The target is a PPOX class F420-dependent oxidoreductase from Dictyobacter.

Target sequence: MSIEKEQASTPVSFDYLNGEQFILLKTFRKSGQAVPTPVWFAQDQGKLYITTMKGAAKVKRIHNNGSVLLAPCNRGGAVHGPEISGLGRELPLSEQPHAKEVLARKYGLLYKIIMTIGKLRKTQQTILEIQPGQ

Starting nanobody, numbered sequentially along the chain: QVQLVESGGGLVQAGGSLRLSCAASGFTISSYNSWWYRQAPGKEREWVAAITANGGTTWYADSVKGRFTISRDNAKNTVYLQMNSLKPEDTAVYYCNVHRIVNSTTVEQYWGQGTQVTVSA

Backbone model:
């Protein structure tokens, strides 16, 4: 356990997430404590887009502090790859149409079903954008 | 000893400009990302602008894009928000936040006390 221990290779881009269906997204409480949630995501030009309910707790946490951590996971949230830091924001409405197209390309019919159910239930969705931290 | 202090607020007529400063003391701001927020009376706090620790990326809310510019001067341990073409709807208390991830379960952050900006018609 010395300074000769190799620095762990930390991903500096989201490229290693190619092919993944879920990430475990950590957003932070005002106390600084992490709250993990598994989410869908889609990658576009080095950024991630995440669809979620407007007003969800993770959206509120990002409004207070944009720092996030994330790692690839299965549907149940079990992590199977290295964690990377990111900076998140809720996309303004003017930027959301492109992100919705990117998500629709990745998840296809499933995305359309979720959006349709949301419209029928009158629940509002929003988009989080994550870029690599540093 | 550790604090983050906003300054530069005040009363200004619509169309005018103000420059807000967010100065850190007791710690070095260079490794922190910085976000500006504002809160009008009776409304929820909303983010306004953000800048990464290295200054390489900036983001703006639609309501301020093209009018506000966030910047940083790490040598002066300070983040700035230049506000141009001010409108009465920009009236709010403006807050600065700095934050960074320290480990897989914890973020470190500091908030300023806020500075009042009032834009008269």
């Amino acid at each position: 356990m010395s300074i000769e221990k190799e620095q762990a290779s930390t991903p500096v881009s989201f490229d290693y997430l190619n092919g993944e269906q879920f990430i475990l997204l950590k957003t932070f409480r005002k106390s600084g404590q992490a709250v993990p949630t598994p989410v869908w995501f889609a990658q576009d030009q080095g950024k991630l887009y995440i669809t979620t309910m407007k007003g969800a707790a993770k959206v509120k946490r990002i409004h207070n502090n944009g720092s996030v951590l994330l790692a690839p996971c299965n549907r149940g949230g079990a992590v199977h790859g290295p964690e990377i830091s990111g900076l998140g924001r809720e996309l303004p409405l003017s930027e959301q149409p492109h992100a919705k197209e990117v998500l629709a390309r990745k998840y296809g019919l499933l995305y359309k079903i979720i959006m349709t159910i949301g419209k029928l239930r009158k629940t509002q969705q929003t988009i989080l954008e994550i870029q690599p931290g540093q | 000893q550790v604090q983050l202090v906003e300054s530069g607020g005040g009363l200004v007529q619509a169309g005018g400009s103000l420059r807000l400063s967010c100065a850190a003391s007791g710690f070095t701001i260079s490794s922190y990302n910085s976000w500006w927020y504002r809160q009008a009376p009776g409304k929820e706090r909303e983010w306004v602008a953000a800048i990464t620790a290295n200054g390489g990326t900036t983001w703006y809310a639609d309501s301020v894009k093209g009018r506000f510019t966030i910047s940083r001067d790490n040598a002066k341990n300070t983040v700035y928000l230049q506000m141009n073409s001010l409108k009465p709807e920009d009236t709010a208390v403006y807050y600065c936040n700095v934050h960074r991830i320290v480990n897989s379960t914890t973020v470190e952050q500091y908030w300023g006390q806020g500075t009042q900006v009032t834009v008269s018609a």

All structures and binding effects described here come from computation, and none has been measured in a laboratory.

What happens if the binder's CDR2 takes the mutation T57S? This step is predicted to be strongly deleterious. In the parent, the best design so far, T57 rests against the target's Q131. Serine keeps the hydroxyl but lacks the methyl, and the variant cannot be placed reliably on the target. The methyl may help in this particular setting.

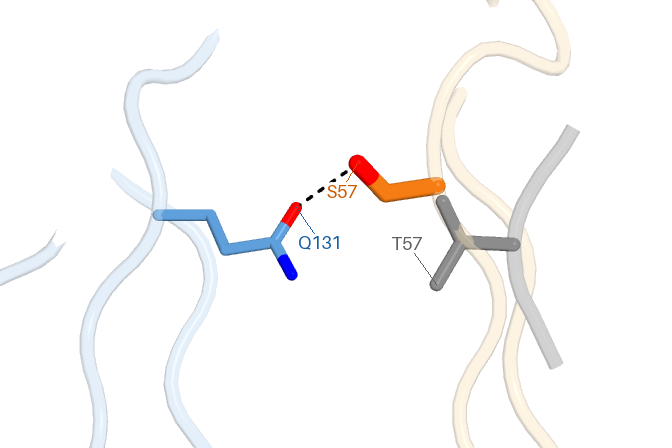
T57S beside the target's Q131, with the old side chain gray, the new one orange and target residues blue. Dashes in these pictures mark polar contacts in a single prediction; the text goes by what most predictions agree on, which may be fewer bonds.

How does the binder fare with W35D, W59Q, V107Q and Q109S together? The set is predicted to be highly deleterious. In the parent, W35 covers the target's G66 and G88, W59 lies over L87, R89 and Q131, V107 meets F28, G32 and N65, and Q109 hydrogen-bonds to the K30 backbone. No dependable binding arrangement emerges. Losing so much nonpolar surface is a plausible cause, but no single mutation can be blamed.

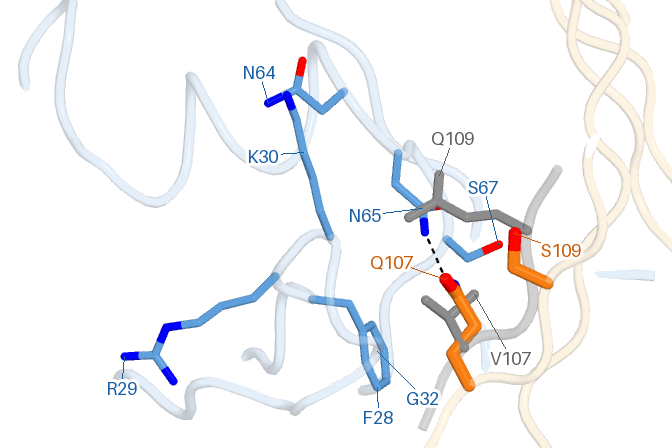
V107Q and Q109S near the target's F28, K30, G32 and N65.

What about T57S with H99Y, I101H and T105F in CDR3? These too are predicted to be strongly deleterious. The parent's H99 hydrogen-bonds to the target's N65 and S67, I101 nestles against F28 and S67 through L69, and T105 pairs backbones with A34. The variant's position is uncertain. Larger rings may crowd the site, though T57S alone already costs this parent heavily.

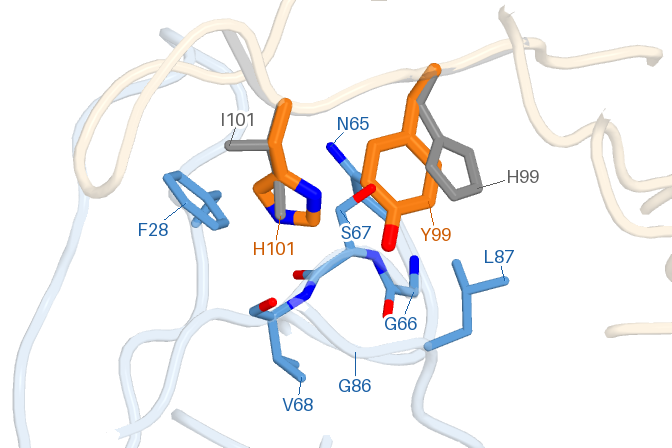
I101H and H99Y overlaid on the parent's pose, near the target's F28, N65, S67 and V68.

What does S104A do in CDR3? It is predicted to be sharply deleterious. S104 hydrogen-bonds to the target's K26 through its backbone, which alanine also has, so that contact does not explain why the complex becomes uncertain. Perhaps the serine hydroxyl helps shape the loop.

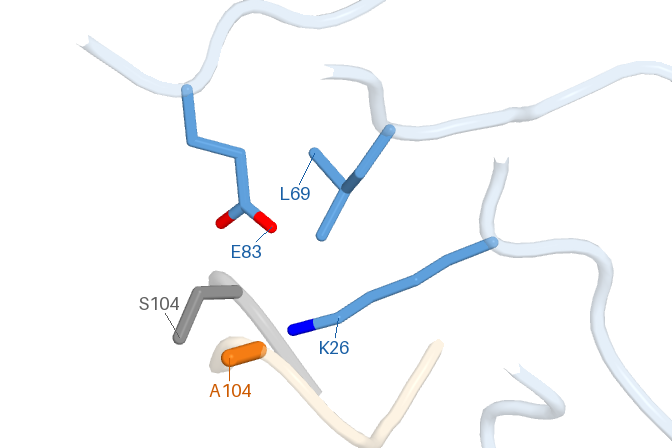
S104A near the target's K26, L69 and E83.

And N97Y, at the base of CDR3? The step is predicted to be very deleterious. N97 only grazes the target's N64, and with tyrosine no trustworthy placement is found. A residue that contributes little contact may still have no room to grow.

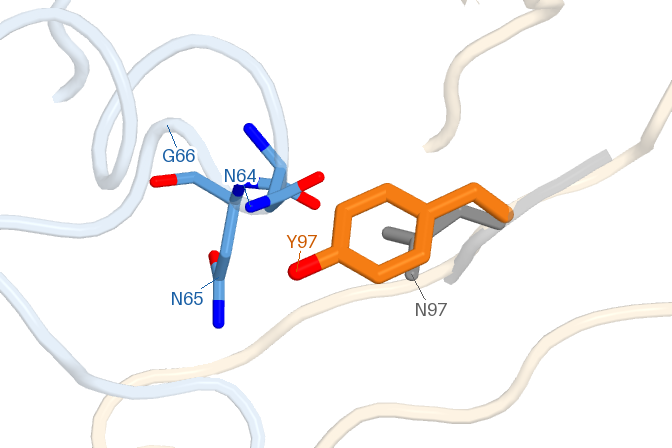
N97Y overlaid on the parent's pose, near the target's N64, N65 and G66.

What comes of W35V in CDR1? This mutation is predicted to be strongly deleterious, leaving the binding mode unresolved. The tryptophan lies on the target's G66 and G88, where the absence of side chains lets a flat ring approach the backbone. Valine is also hydrophobic but probably cannot span that surface.

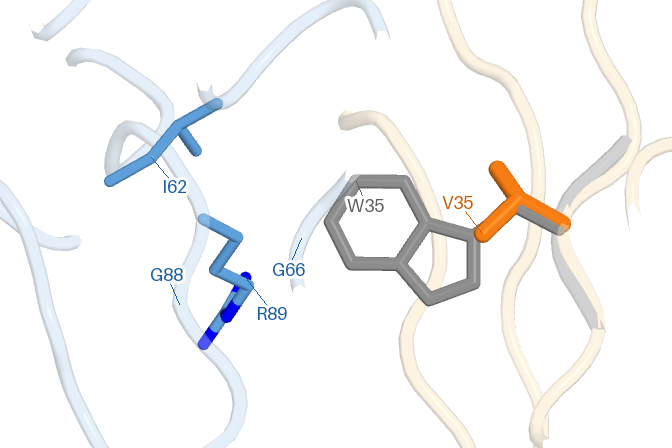
W35V overlaid on the parent's pose, near the target's I62, G66, G88 and R89.

How does T57Q turn out? It is predicted to be deleterious, though less severely than serine. A longer, flexible amide replaces the compact threonine beside the target's Q131. With no reliable structure for the variant, contacts cannot explain the difference.

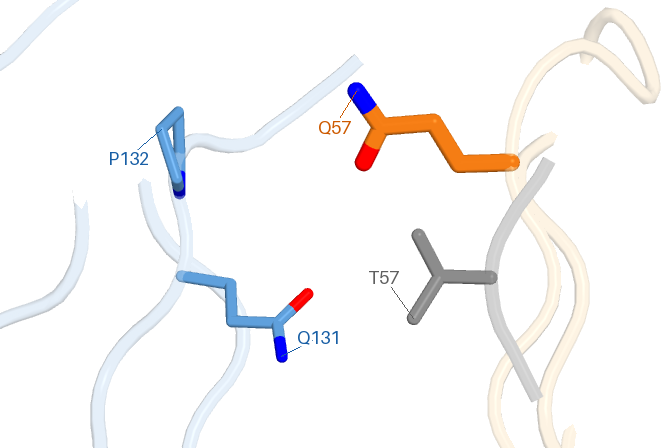
T57Q near the target's Q131 and P132.

What if T52S, T57S, H99A and S104G arrive at once? Together they are predicted to be highly deleterious. All shorten side chains, at positions facing the target's L87, Q131, N65 and S67, and K26 respectively. The variant finds no convincing fit, and their separate shares cannot be told apart.

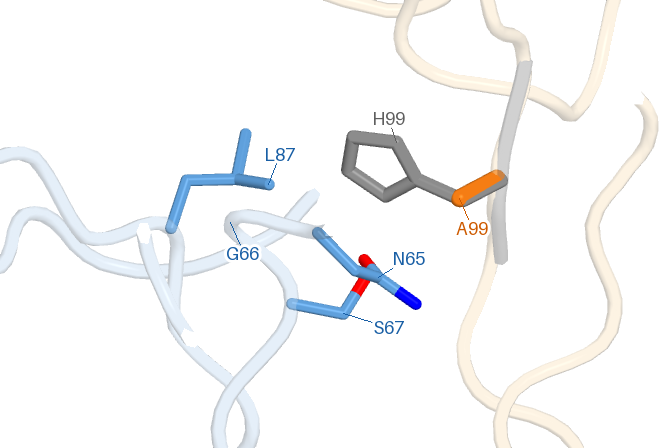
H99A overlaid on the parent's pose, near the target's N65, G66, S67 and L87.

What is the effect of S104E? It is predicted to be strongly deleterious. Glutamate could in principle pair with the target's K26, but no credible complex forms. The nearby target residue E83 might repel it, although the result with alanine suggests that losing serine is itself costly.

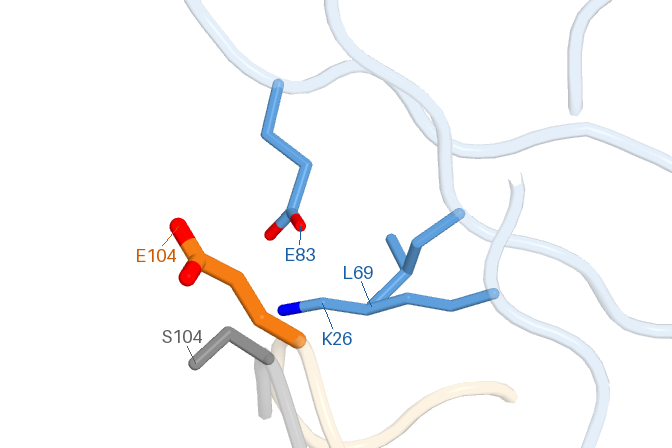
S104E overlaid on the parent's pose, near the target's K26, L69 and E83.

How about V107A in CDR3? This one is predicted to be neutral, and the parent stays. Alanine gives up valine's side-chain contacts with the target's G32 and N65, but still touches F28 and keeps the backbone hydrogen bond with G32. Valine's full bulk appears dispensable.

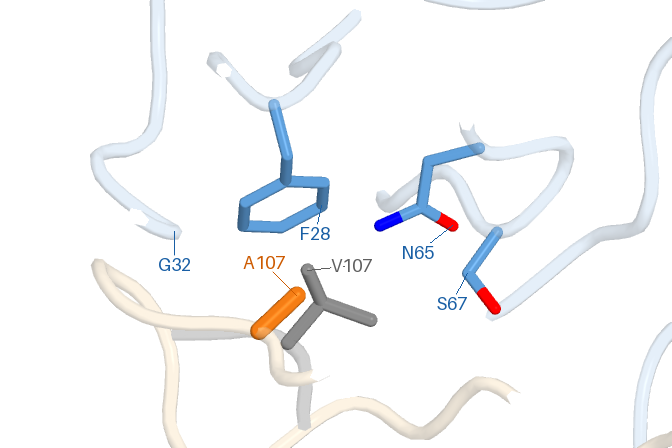
V107A near the target's F28, G32, N65 and S67.

And V107D at the same position? Aspartate is predicted to be severely deleterious, and the binder's placement becomes doubtful. Since a smaller residue is tolerated, the likely trouble is a charge pressed against the target's F28, shedding water without a compensating partner.

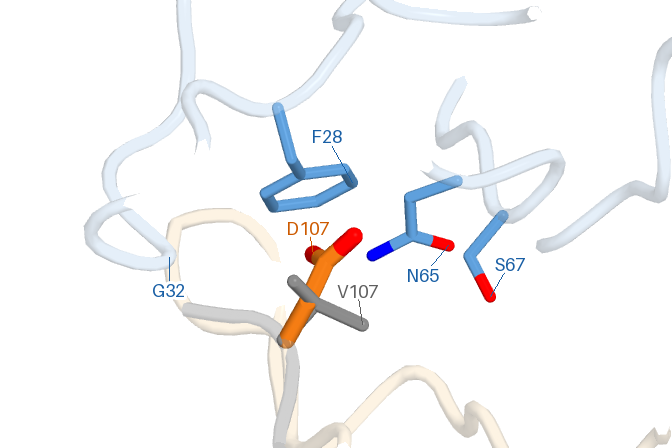
V107D overlaid on the parent's pose, near the target's F28, G32, N65 and S67.

What does T52P do in CDR2? It is predicted to be beneficial, and the variant becomes the parent. Proline keeps threonine's contact with the target's L87, and the gains appear around it: binder W35 reaches L87, N54 hydrogen-bonds to the P132 backbone, and the backbone of T57 bonds to Q131. The rigid ring may hold CDR2 in a shape that suits these target strands.

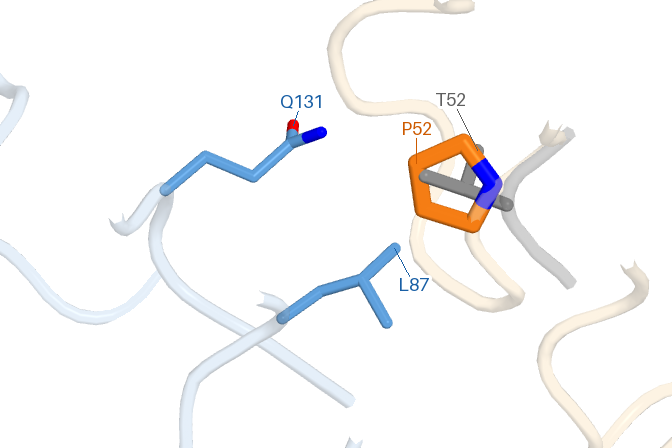
T52P near the target's L87 and Q131.

What follows from P52M? The mutation is predicted to be strongly deleterious. Methionine still meets the target's L87 and extends to G133, but the hydrogen bonds from binder N54 and T57 disappear, as does a contact between W59 and the target's E129. The long side chain seems to displace its neighbors.

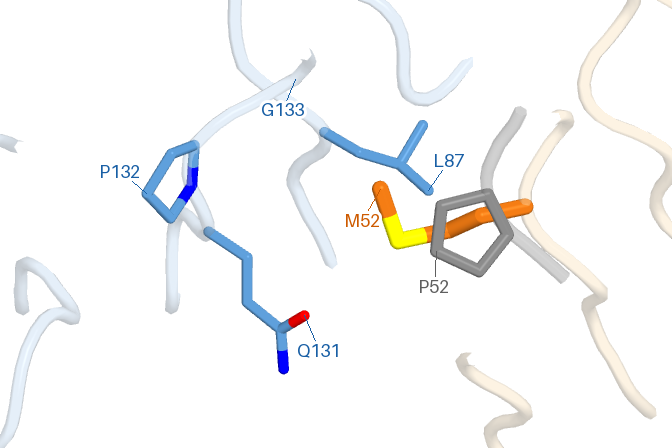
P52M near the target's L87, Q131, P132 and G133.

How does CDR3 respond to T105G? This step is predicted to be very deleterious. The backbone pairing with the target's A34 is lost, and glycine only brushes F28 and A34. Backbone hydrogen bonds from binder I101 to Q134 and S104 to K26 also go, along with V107's snug fit against G32. Glycine's flexibility probably loosens the whole loop.

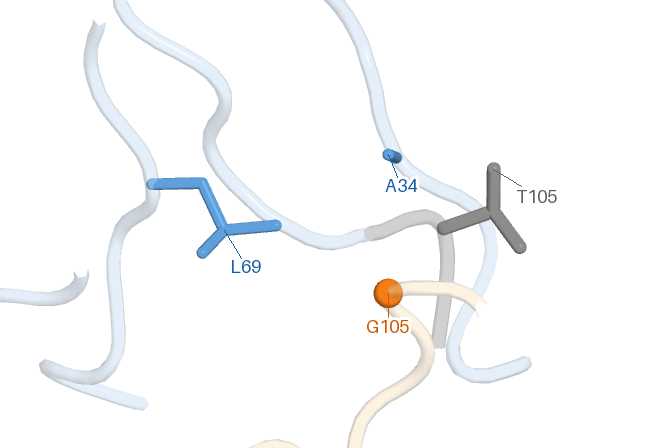
T105G near the target's A34 and L69.

What about T57A, R100K, I101K and S104F combined? They are predicted to be strongly deleterious. The binder adopts a different pose, in which positions 57, 100 and 104 make no lasting contact. K101 merely skims the target's S85, whereas isoleucine sat among F28, V68 and L69. A charge seems ill suited to that nonpolar patch, but it is not tested alone.

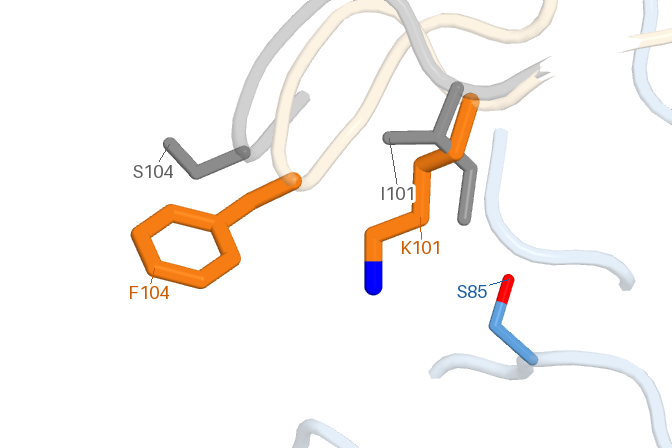
I101K and S104F near the target's S85, with the old binder overlaid on the new pose.

What does V107T bring? It is predicted to be beneficial and is carried forward. Threonine has valine's branched shape and stays against the target's F28, while adding a hydrogen bond to N65. The backbone bond with G32 drops out, and binder W35 gains contact with G88. An uncharged hydroxyl appears to suit this border between aromatic and polar surface.

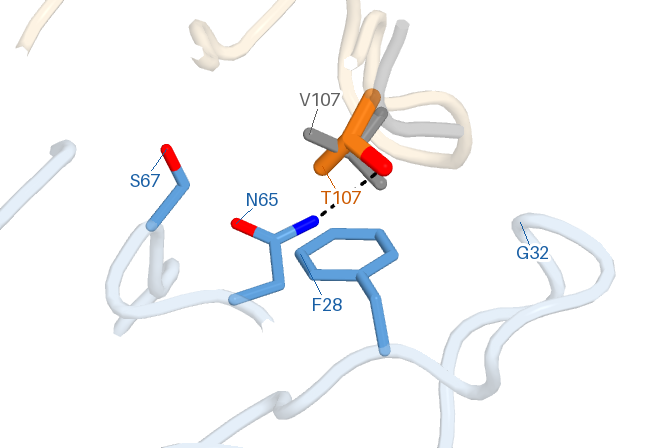
V107T near the target's F28, G32, N65 and S67.

How do P52I, T57S, H99A and T105D fare as a group? They are predicted to be beneficial, giving a new parent with a shifted pose. I52 keeps the contact with the target's L87, while S57 lets go of Q131 and A99 loses the hydrogen bonds to N65 and S67. D105 forms a salt bridge with K26 and pairs backbones with A34, which T105 in this parent only grazes. Elsewhere, binder W59 hydrogen-bonds to Q131 and D62 engages E95, while W35 leaves G88 and Y37 leaves H63. The salt bridge is an appealing explanation, but no variant isolates it. T57S, so costly earlier, is evidently tolerable in this company.

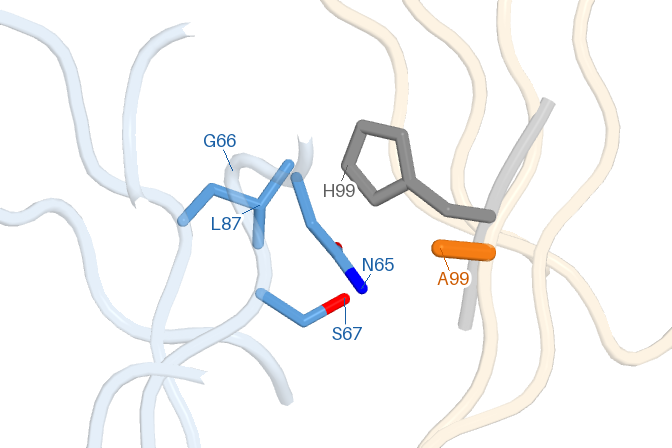
H99A near the target's N65, G66, S67 and L87.

This design is the best overall, predicted to bind far better than the start and with a confidently modelled interface. It differs from the start by T52I, T57S, H99A, T105D and V107T.

Final sequence: QVQLVESGGGLVQAGGSLRLSCAASGFTISSYNSWWYRQAPGKEREWVAAIIANGGSTWYADSVKGRFTISRDNAKNTVYLQMNSLKPEDTAVYYCNVARIVNSDTTEQYWGQGTQVTVSA

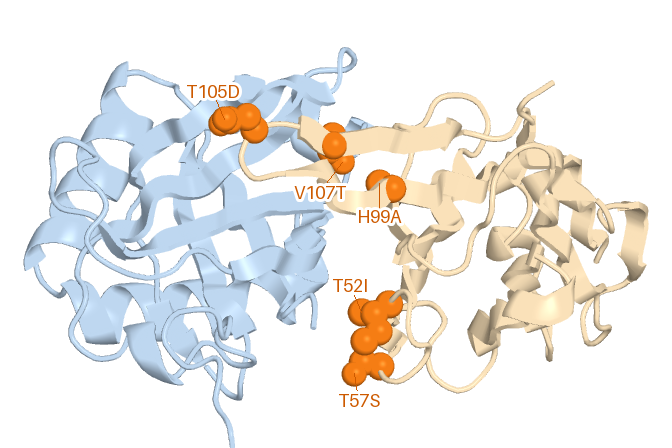
The final complex, with the target pale blue, the binder pale orange and side chains that differ from the start as orange spheres.

So what does this target want from a binder? Around its L87, the predictions favor nonpolar cover: tryptophans at binder positions 35 and 59, and a compact residue at 52, either proline or, within the final combination, isoleucine. At its F28 and L69, they favor keeping I101, with a small uncharged residue at 107, threonine doing best.

Along the target's K26, G32 and A34, they favor a CDR3 able to make backbone hydrogen bonds, with serine kept at 104 and aspartate at 105 as a plausible partner for K26. The framework contributes too in the final model, with W47 against the target's R89, R45 and W111 at N64, and E44 paired with K54.

The predictions disfavor replacing W35 with a smaller residue, or placing methionine at 52, tyrosine at 97, glycine at 105 or aspartate at 107. T57 and H99 are given up successfully only within the final combination, so a change to either should be judged together with its neighbors.